A nanobody against ThiS from Desulfosarcina

The target is the thiamine biosynthesis protein ThiS from Desulfosarcina, a member of a family of small sulfur carriers. Its binding site combines strands, a helix and neighbouring loops, and mixes acidic with hydrophobic side chains. The binder is a nanobody of 119 residues. All structures and effects on binding described here are computed, and none has been measured in a laboratory.

The target sequence is MVYLDDIAIAWQEGMTVADLLDDVAADYHYAVVKLDGRLVSRPHFASTPVTDGSRIVPLPMIAGG

The starting nanobody sequence is QVQLVESGGGLVQAGGSLRLSCAASGSIDSNNIMGWYRQAPGKQRELVAAITYKGTINYADSVKGRFTISRDNAKNTVYLQMNSLKPGDTAVYYCNLYLLGPDGTEHYWGQGTQVTVSS

Predicted complex (target, then binder):
Amino acid sequence: MVYLDDIAIAWQEGMTVADLLDDVAADYHYAVVKLDGRLVSRPHFASTPVTDGSRIVPLPMIAGG
Amino acid sequence: QVQLVESGGGLVQAGGSLRLSCAASGSIDSNNIMGWYRQAPGKQRELVAAITYKGTINYADSVKGRFTISRDNAKNTVYLQMNSLKPGDTAVYYCNLYLLGPDGTEHYWGQGTQVTVSS
């Protein structure tokens, strides 16, 4: 499973940060997420894999501003 | 403002079935996850099932094959079909709405509905 904040969602082998955000937040362009305690910026979303058991939190776009 | 209205709980014998419903009122977009959590006496609240707006589904291991989550996006309503109920399923079941927005994320919770499974 992948944990979006405290919400467990299905994980698939090969899933990237971009794939996850396209599923659950397609209308918004988050600039940064926190993935397992490290920051990942949007240019890297499509190349950053999410592993089984990963925890990801999108950061507020306004607060990041 | 979003409100969640749950229905469908009750008392049922082991092996029986119940269907829970939860309707979200107010204006929400498609950037959400709806789900069901439960809390038994003396235990922490735990995930039962979650479903994204696009239909990606996750179940807790303890309910796989017995429970089915679904949603009606036109009504912003999530359903939980609970089959083959066991006494260990006895809990208060809470609807959850998780919104992903530009200002961050928000959780909304229903009032809870009691499900009691007698042996």

Residues are numbered sequentially along each chain, without an antibody numbering scheme. Each candidate is made from, and compared with, the working design, the best so far. Mutations arrive in groups, so their effects cannot be credited individually.

The Y98G+P102V candidate is predicted to bind far less well than the working design. In the starting CDR3, Y98 lies against target L4, D5 and I7 and hydrogen bonds to D5, while P102 rests on target Y28 and shares a backbone hydrogen bond with M61. The candidate cannot be placed reliably, perhaps because glycine removes the aromatic ring while valine loosens the loop.

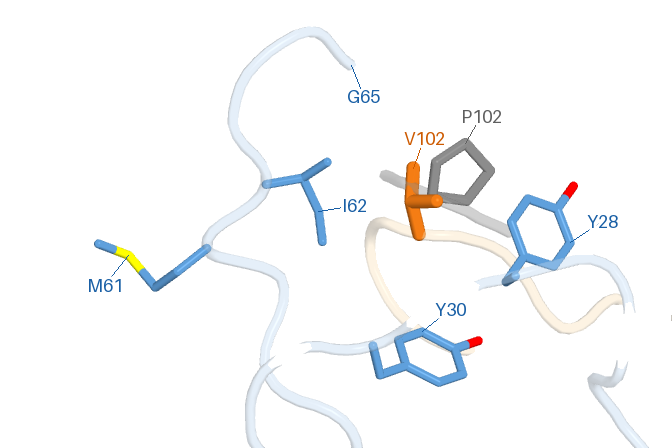
P102V near target Y28, Y30 and M61, with the old side chain gray, the new one orange and target residues blue. These views use one predicted model apiece and draw its polar contacts as dashes; the discussion ignores those that don't recur across predictions.

The computed effect of N58L+Y98E+G104E is a large reduction in binding. Binder N58 originally touches target M1 and I9 and hydrogen bonds to the A8 backbone, which a leucine side chain cannot do. The new complex is uncertain, but glutamate at 98 would bring negative charge toward target D5.

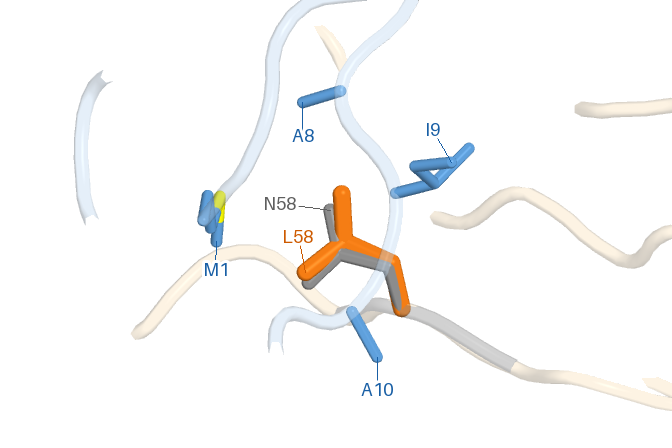
N58L, overlaid on the earlier pose, beside target M1, A8, I9 and A10.

Should S30D+I57L+P102G be adopted, the target is expected to be held much more weakly. No dependable pose emerges. Aspartate at binder position 30 would replace a hydrogen bond to target D27 with likely repulsion, and glycine gives up the proline ring that meets target Y28.

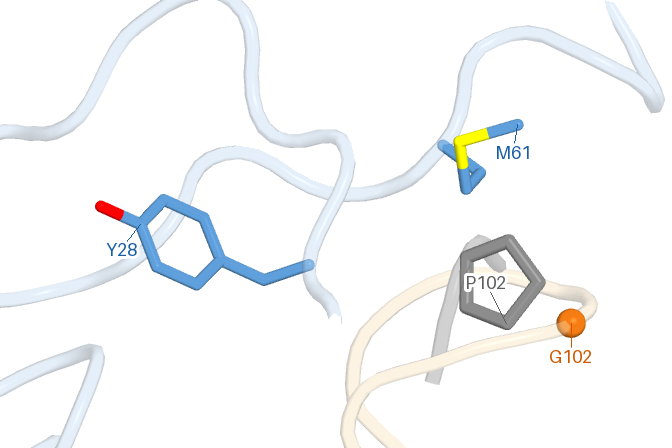
P102G with target Y28 and M61.

When introduced into this binder, K54Y+G104P+T105Y greatly impairs predicted binding. Binder K54 hydrogen bonds to the backbone of target D22, and T105 to target D5. The candidate's placement is unresolved, though bulky, uncharged rings may suit these acidic surroundings poorly.

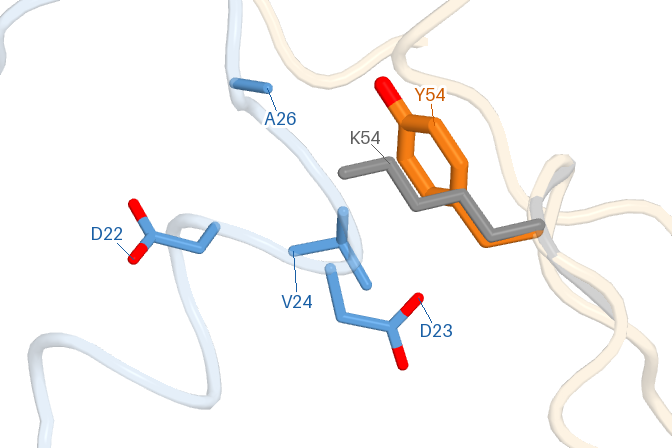
K54Y, overlaid on the earlier pose, near target D22, D23, V24 and A26.

With S30R+Y98K+G101P, the binder may well bind less avidly, according to the model. Its orientation is uncertain. Lysine could complement target D5 but lacks the ring of Y98, and proline has no backbone NH, which may compromise the hydrogen bond from binder G101 to target Y30.

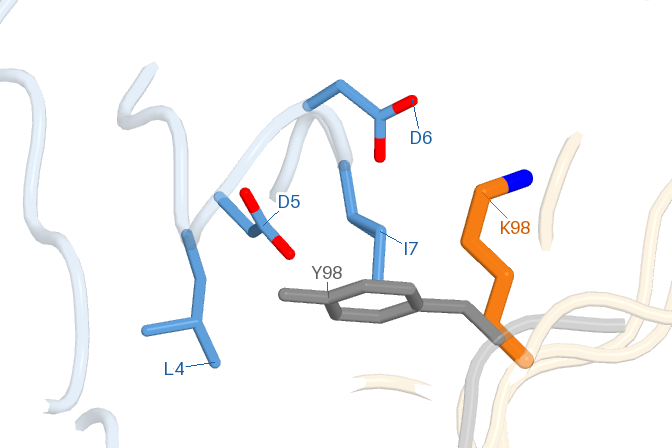
Y98K beside target L4, D5, D6 and I7.

Carrying T56V+Y59R, the binder is impaired in predicted binding. Valine resembles threonine in shape but lacks the hydroxyl that bonds to target D23, whereas binder Y59 only grazes target M1. Losing that hydroxyl is a plausible cause, although no trustworthy complex supports it.

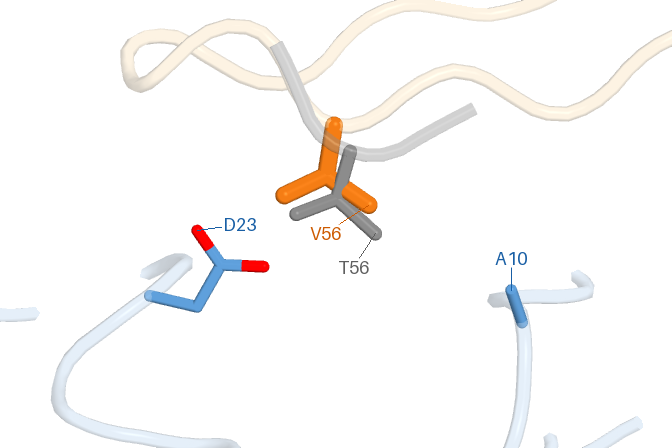
T56V with target A10 and D23.

The I57P+N58F candidate underperforms the working design in predicted binding. Proline constrains the CDR2 backbone near target A10, and phenylalanine removes the amide that bonds to target A8. Without a settled pose, the new contacts are unknown.

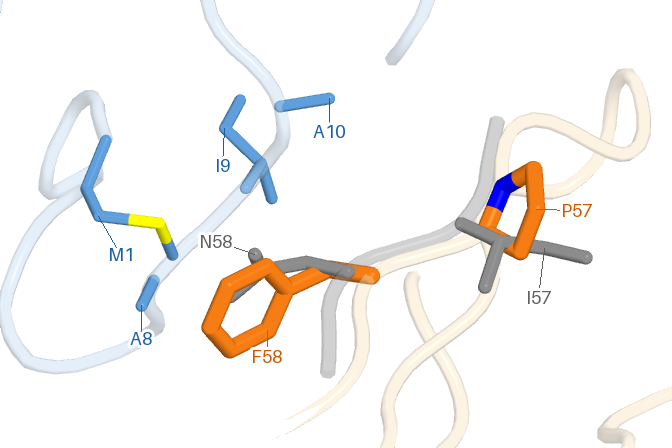
I57P and N58F beside target M1, A8, I9 and A10.

The modelled effect of Y98D+G101D is a steep reduction in binding. No clear pose results, but aspartate at 98 would both strip the packing against target L4 and I7 and confront D5 with a like charge.

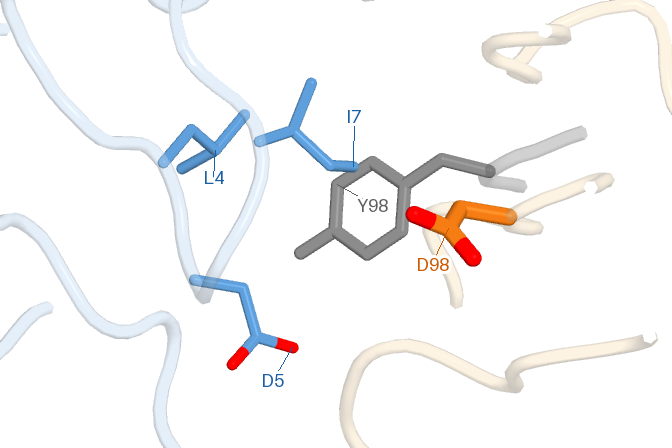
Y98D with target L4, D5 and I7.

Should T52I+I57R+G101L be adopted, the target is predicted to be held more weakly. Binder T52 packs against target D23 and V24 and hydrogen bonds to D23, and isoleucine cannot supply that hydroxyl. The model fails to place this candidate reliably, and the starting sequence remains the working design.

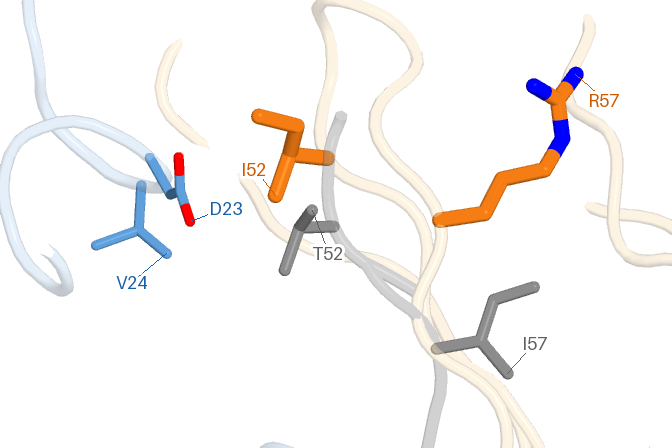
T52I and I57R with target D23 and V24.

When introduced, N31R+T105K greatly improves predicted binding, and the candidate becomes the working design. Binder residue 31 leaves target A26, D27 and Y28 to form a salt bridge with D22 and lie against V24 and A25. K105 turns the hydrogen bond with target D5 into a salt bridge and also reaches the backbone of target P58. The pose shifts, so that binder N32 and Y53 make backbone hydrogen bonds with target V24 and D23, and binder D29 escapes the like charge of target D27. Charge complementarity and the new seating probably both help.

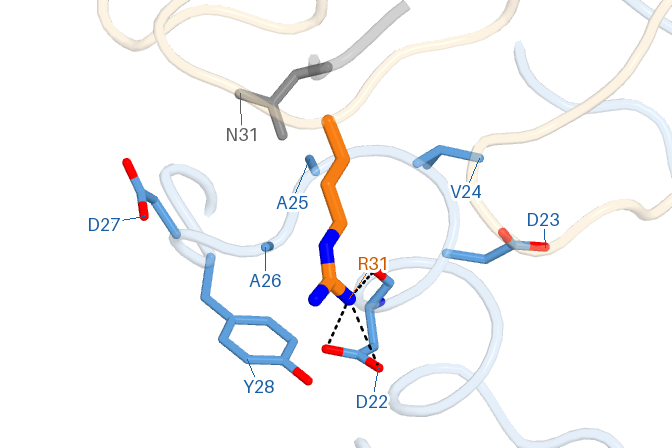
N31R beside the target stretch from D22 to Y28.

With R31N+N58F+H107R, the binder is expected to bind far less avidly. Asparagine returns to target D27, the backbone bonds of binder N32 and Y53 disappear, and binder D29 again approaches D27. F58 also forfeits the bond to target A8. A new salt bridge from binder R107 to target D6 apparently cannot compensate.

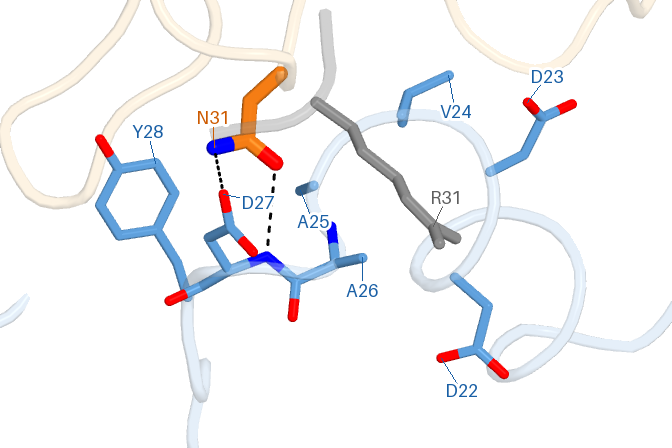
R31N beside the target stretch from D22 to Y28.

Carrying S30F+L100V+H107Y, the binder is severely impaired in predicted binding. In the working design, L100 nestles against target L4, V24 and Y30, and H107 contacts target D6 and I7. The shorter valine may fill its space less well, but the candidate's pose is too uncertain to tell.

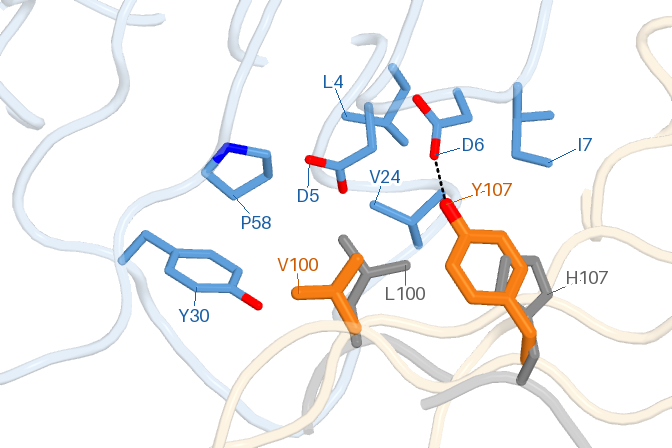
L100V and H107Y with target L4, D6, I7, V24 and Y30.

The I57T+N58G+G104K candidate outperforms the working design in predicted binding and replaces it. Binder residue 57, previously just brushing target A10, now shares a backbone hydrogen bond with it. G58 gives up the bond to target A8, and K104 scarcely meets the target. Binder I33, L47 and T56 gain packing on target L4, I7 and I9 respectively, while H107 loses its contacts. A closer fit along this target strand may explain the gain.

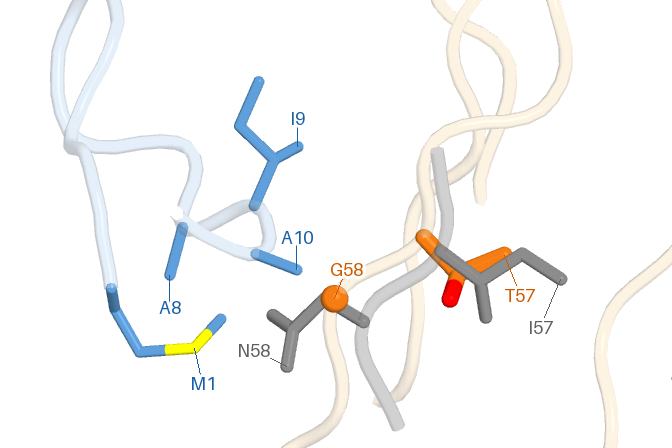
I57T and N58G beside target M1, A8, I9 and A10.

The computed effect of N32L+T56F+K105H is a reduction in binding. Binder L32 makes no lasting contact, and F56 trades the hydrogen bond to target D23 for packing on Q12. H105 still hydrogen bonds to target D5, but the salt bridge is gone, as is that between binder R31 and target D22. Weaker engagement of these aspartates is the likely cost.

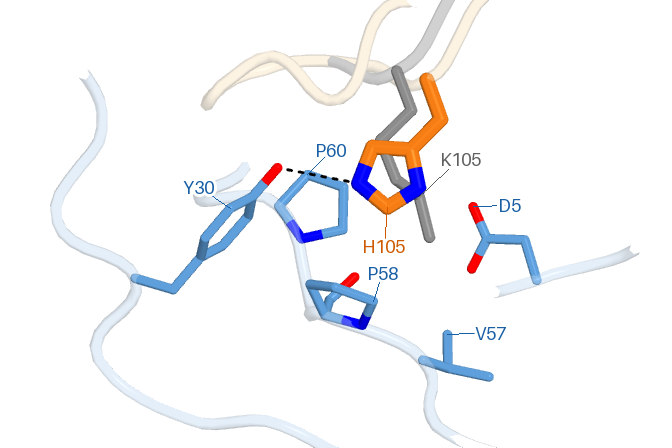
K105H with target D5, Y30, P58 and P60.

Should S30F+A50G be adopted, the target is expected to be held far more weakly. Both binder positions are marginal contacts beforehand and make no persistent contact afterwards, so their own interactions do not explain the result. The effect may be indirect, since binder R31, Y53 and T56 lose contacts with target V24, D23 and I9 respectively.

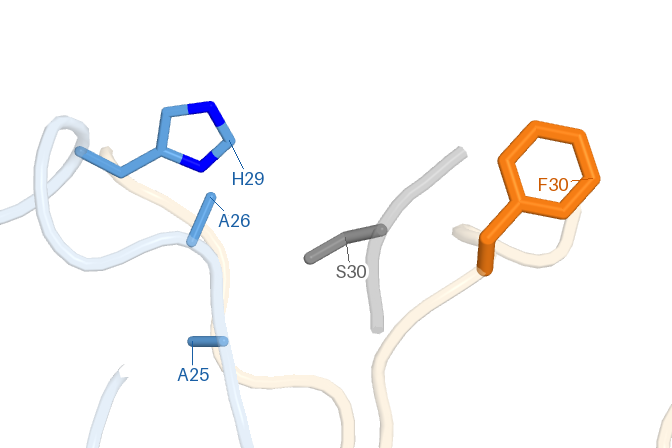
S30F near target A25, A26 and H29.

When introduced, N32M+G55N+K105I greatly impairs modelled binding. Binder M32 and N55 find no stable partners. I105 retains packing on target P60 but loses the salt bridge to D5 and the bond to the P58 backbone, suggesting that the lysine's amino group matters. The backbone pairing of binder Y53 with target D23 also lapses.

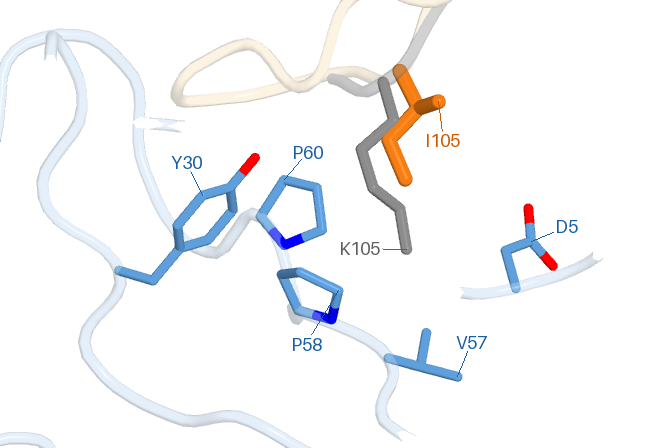
K105I with target D5, Y30, P58 and P60.

With Y98F+L100V+D103E, the binder may well bind much less avidly, as modelled. F98 still covers target D5 and I7 but cannot hydrogen bond to D5. V100 loses target V24 and the backbone bond to target Y30, packing instead on A25, Y30 and P58, while E103 stays peripheral. Even conservative changes appear to unsettle CDR3, and binder Y53 again loses its backbone pairing with target D23.

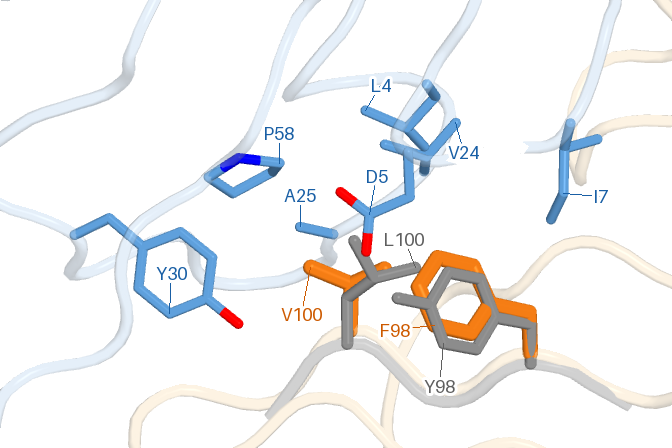
Y98F and L100V with target D5, I7, V24, A25, Y30 and P58.

Carrying G58D+Y98E, the binder is greatly impaired in predicted binding. No convincing complex emerges. Both mutations add negative charge against an acidic target, and glutamate again displaces the tyrosine that serves target D5 and I7.

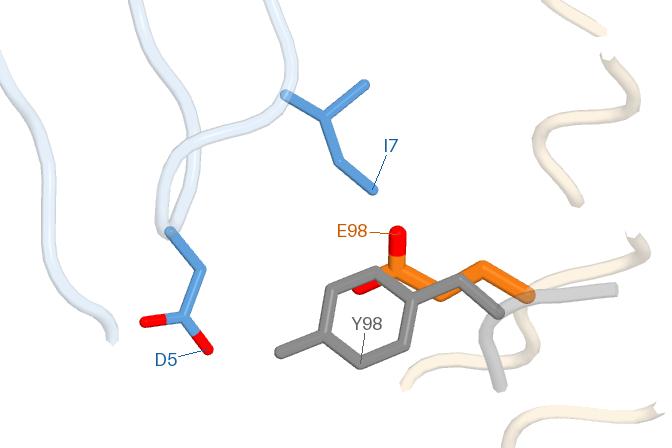
Y98E with target D5 and I7.

The R31G+K54R+G58N candidate outperforms the working design in predicted binding and is carried forward. G31 surrenders the salt bridge to target D22, but its backbone hydrogen bonds to target A25 and H29. R54 maintains the salt bridge that K54 by now makes with D22 and adds a bond to that residue's backbone. The restored N58 touches target M1. Binder T52 gains a bond to the target D23 backbone, and Y53 settles onto V24 and A25. Arginine at 31 thus seems dispensable when backbone contacts hold this region.

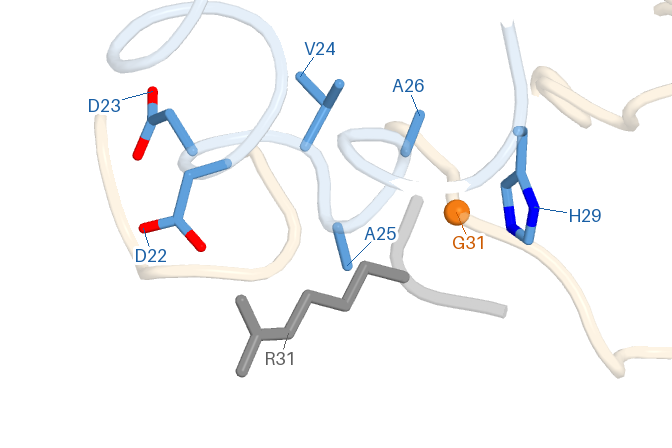
R31G with target D22, V24, A25 and H29.

This candidate is the best overall, with a confidently modelled interface and far better predicted binding than the start. It differs from the starting sequence by N31G+K54R+I57T+G104K+T105K.

Its sequence is QVQLVESGGGLVQAGGSLRLSCAASGSIDSGNIMGWYRQAPGKQRELVAAITYRGTTNYADSVKGRFTISRDNAKNTVYLQMNSLKPGDTAVYYCNLYLLGPDKKEHYWGQGTQVTVSS

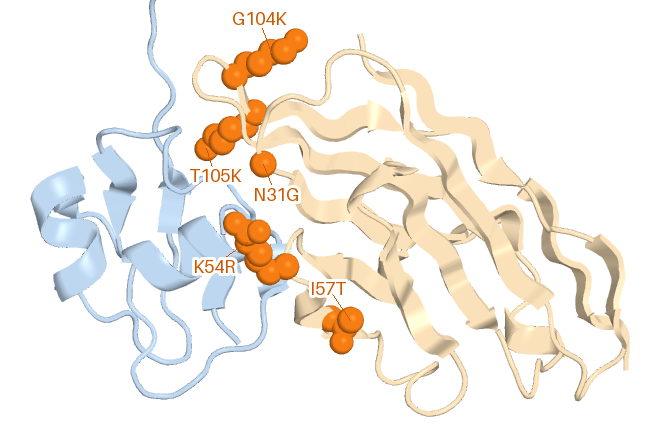
The final complex, with the target pale blue, the binder pale orange and side chains that differ from the start as orange spheres.

The predictions favor a binder that meets the target's aspartates with positive charges and hydroxyls: arginine or lysine at 54 for D22, lysine at 105 and tyrosine at 98 for D5, and threonines at 52 and 56 for D23. Between these polar anchors, binder I33, Y98 and L100 cover the hydrophobic surface of target L4, I7 and V24. Backbone hydrogen bonds complete the fit, joining binder G31, N32 and Y53 to target residues 23 to 25, and binder L100, G101 and P102 to target Y30 and M61. Although no mutation is tested alone, the predictions argue against replacing Y98, especially with an acidic residue, shortening L100, removing the threonine hydroxyls or the charge at 105, and altering G101 or P102. Bulky groups at binder positions 30 and 32 likewise appear only in candidates predicted to bind more weakly.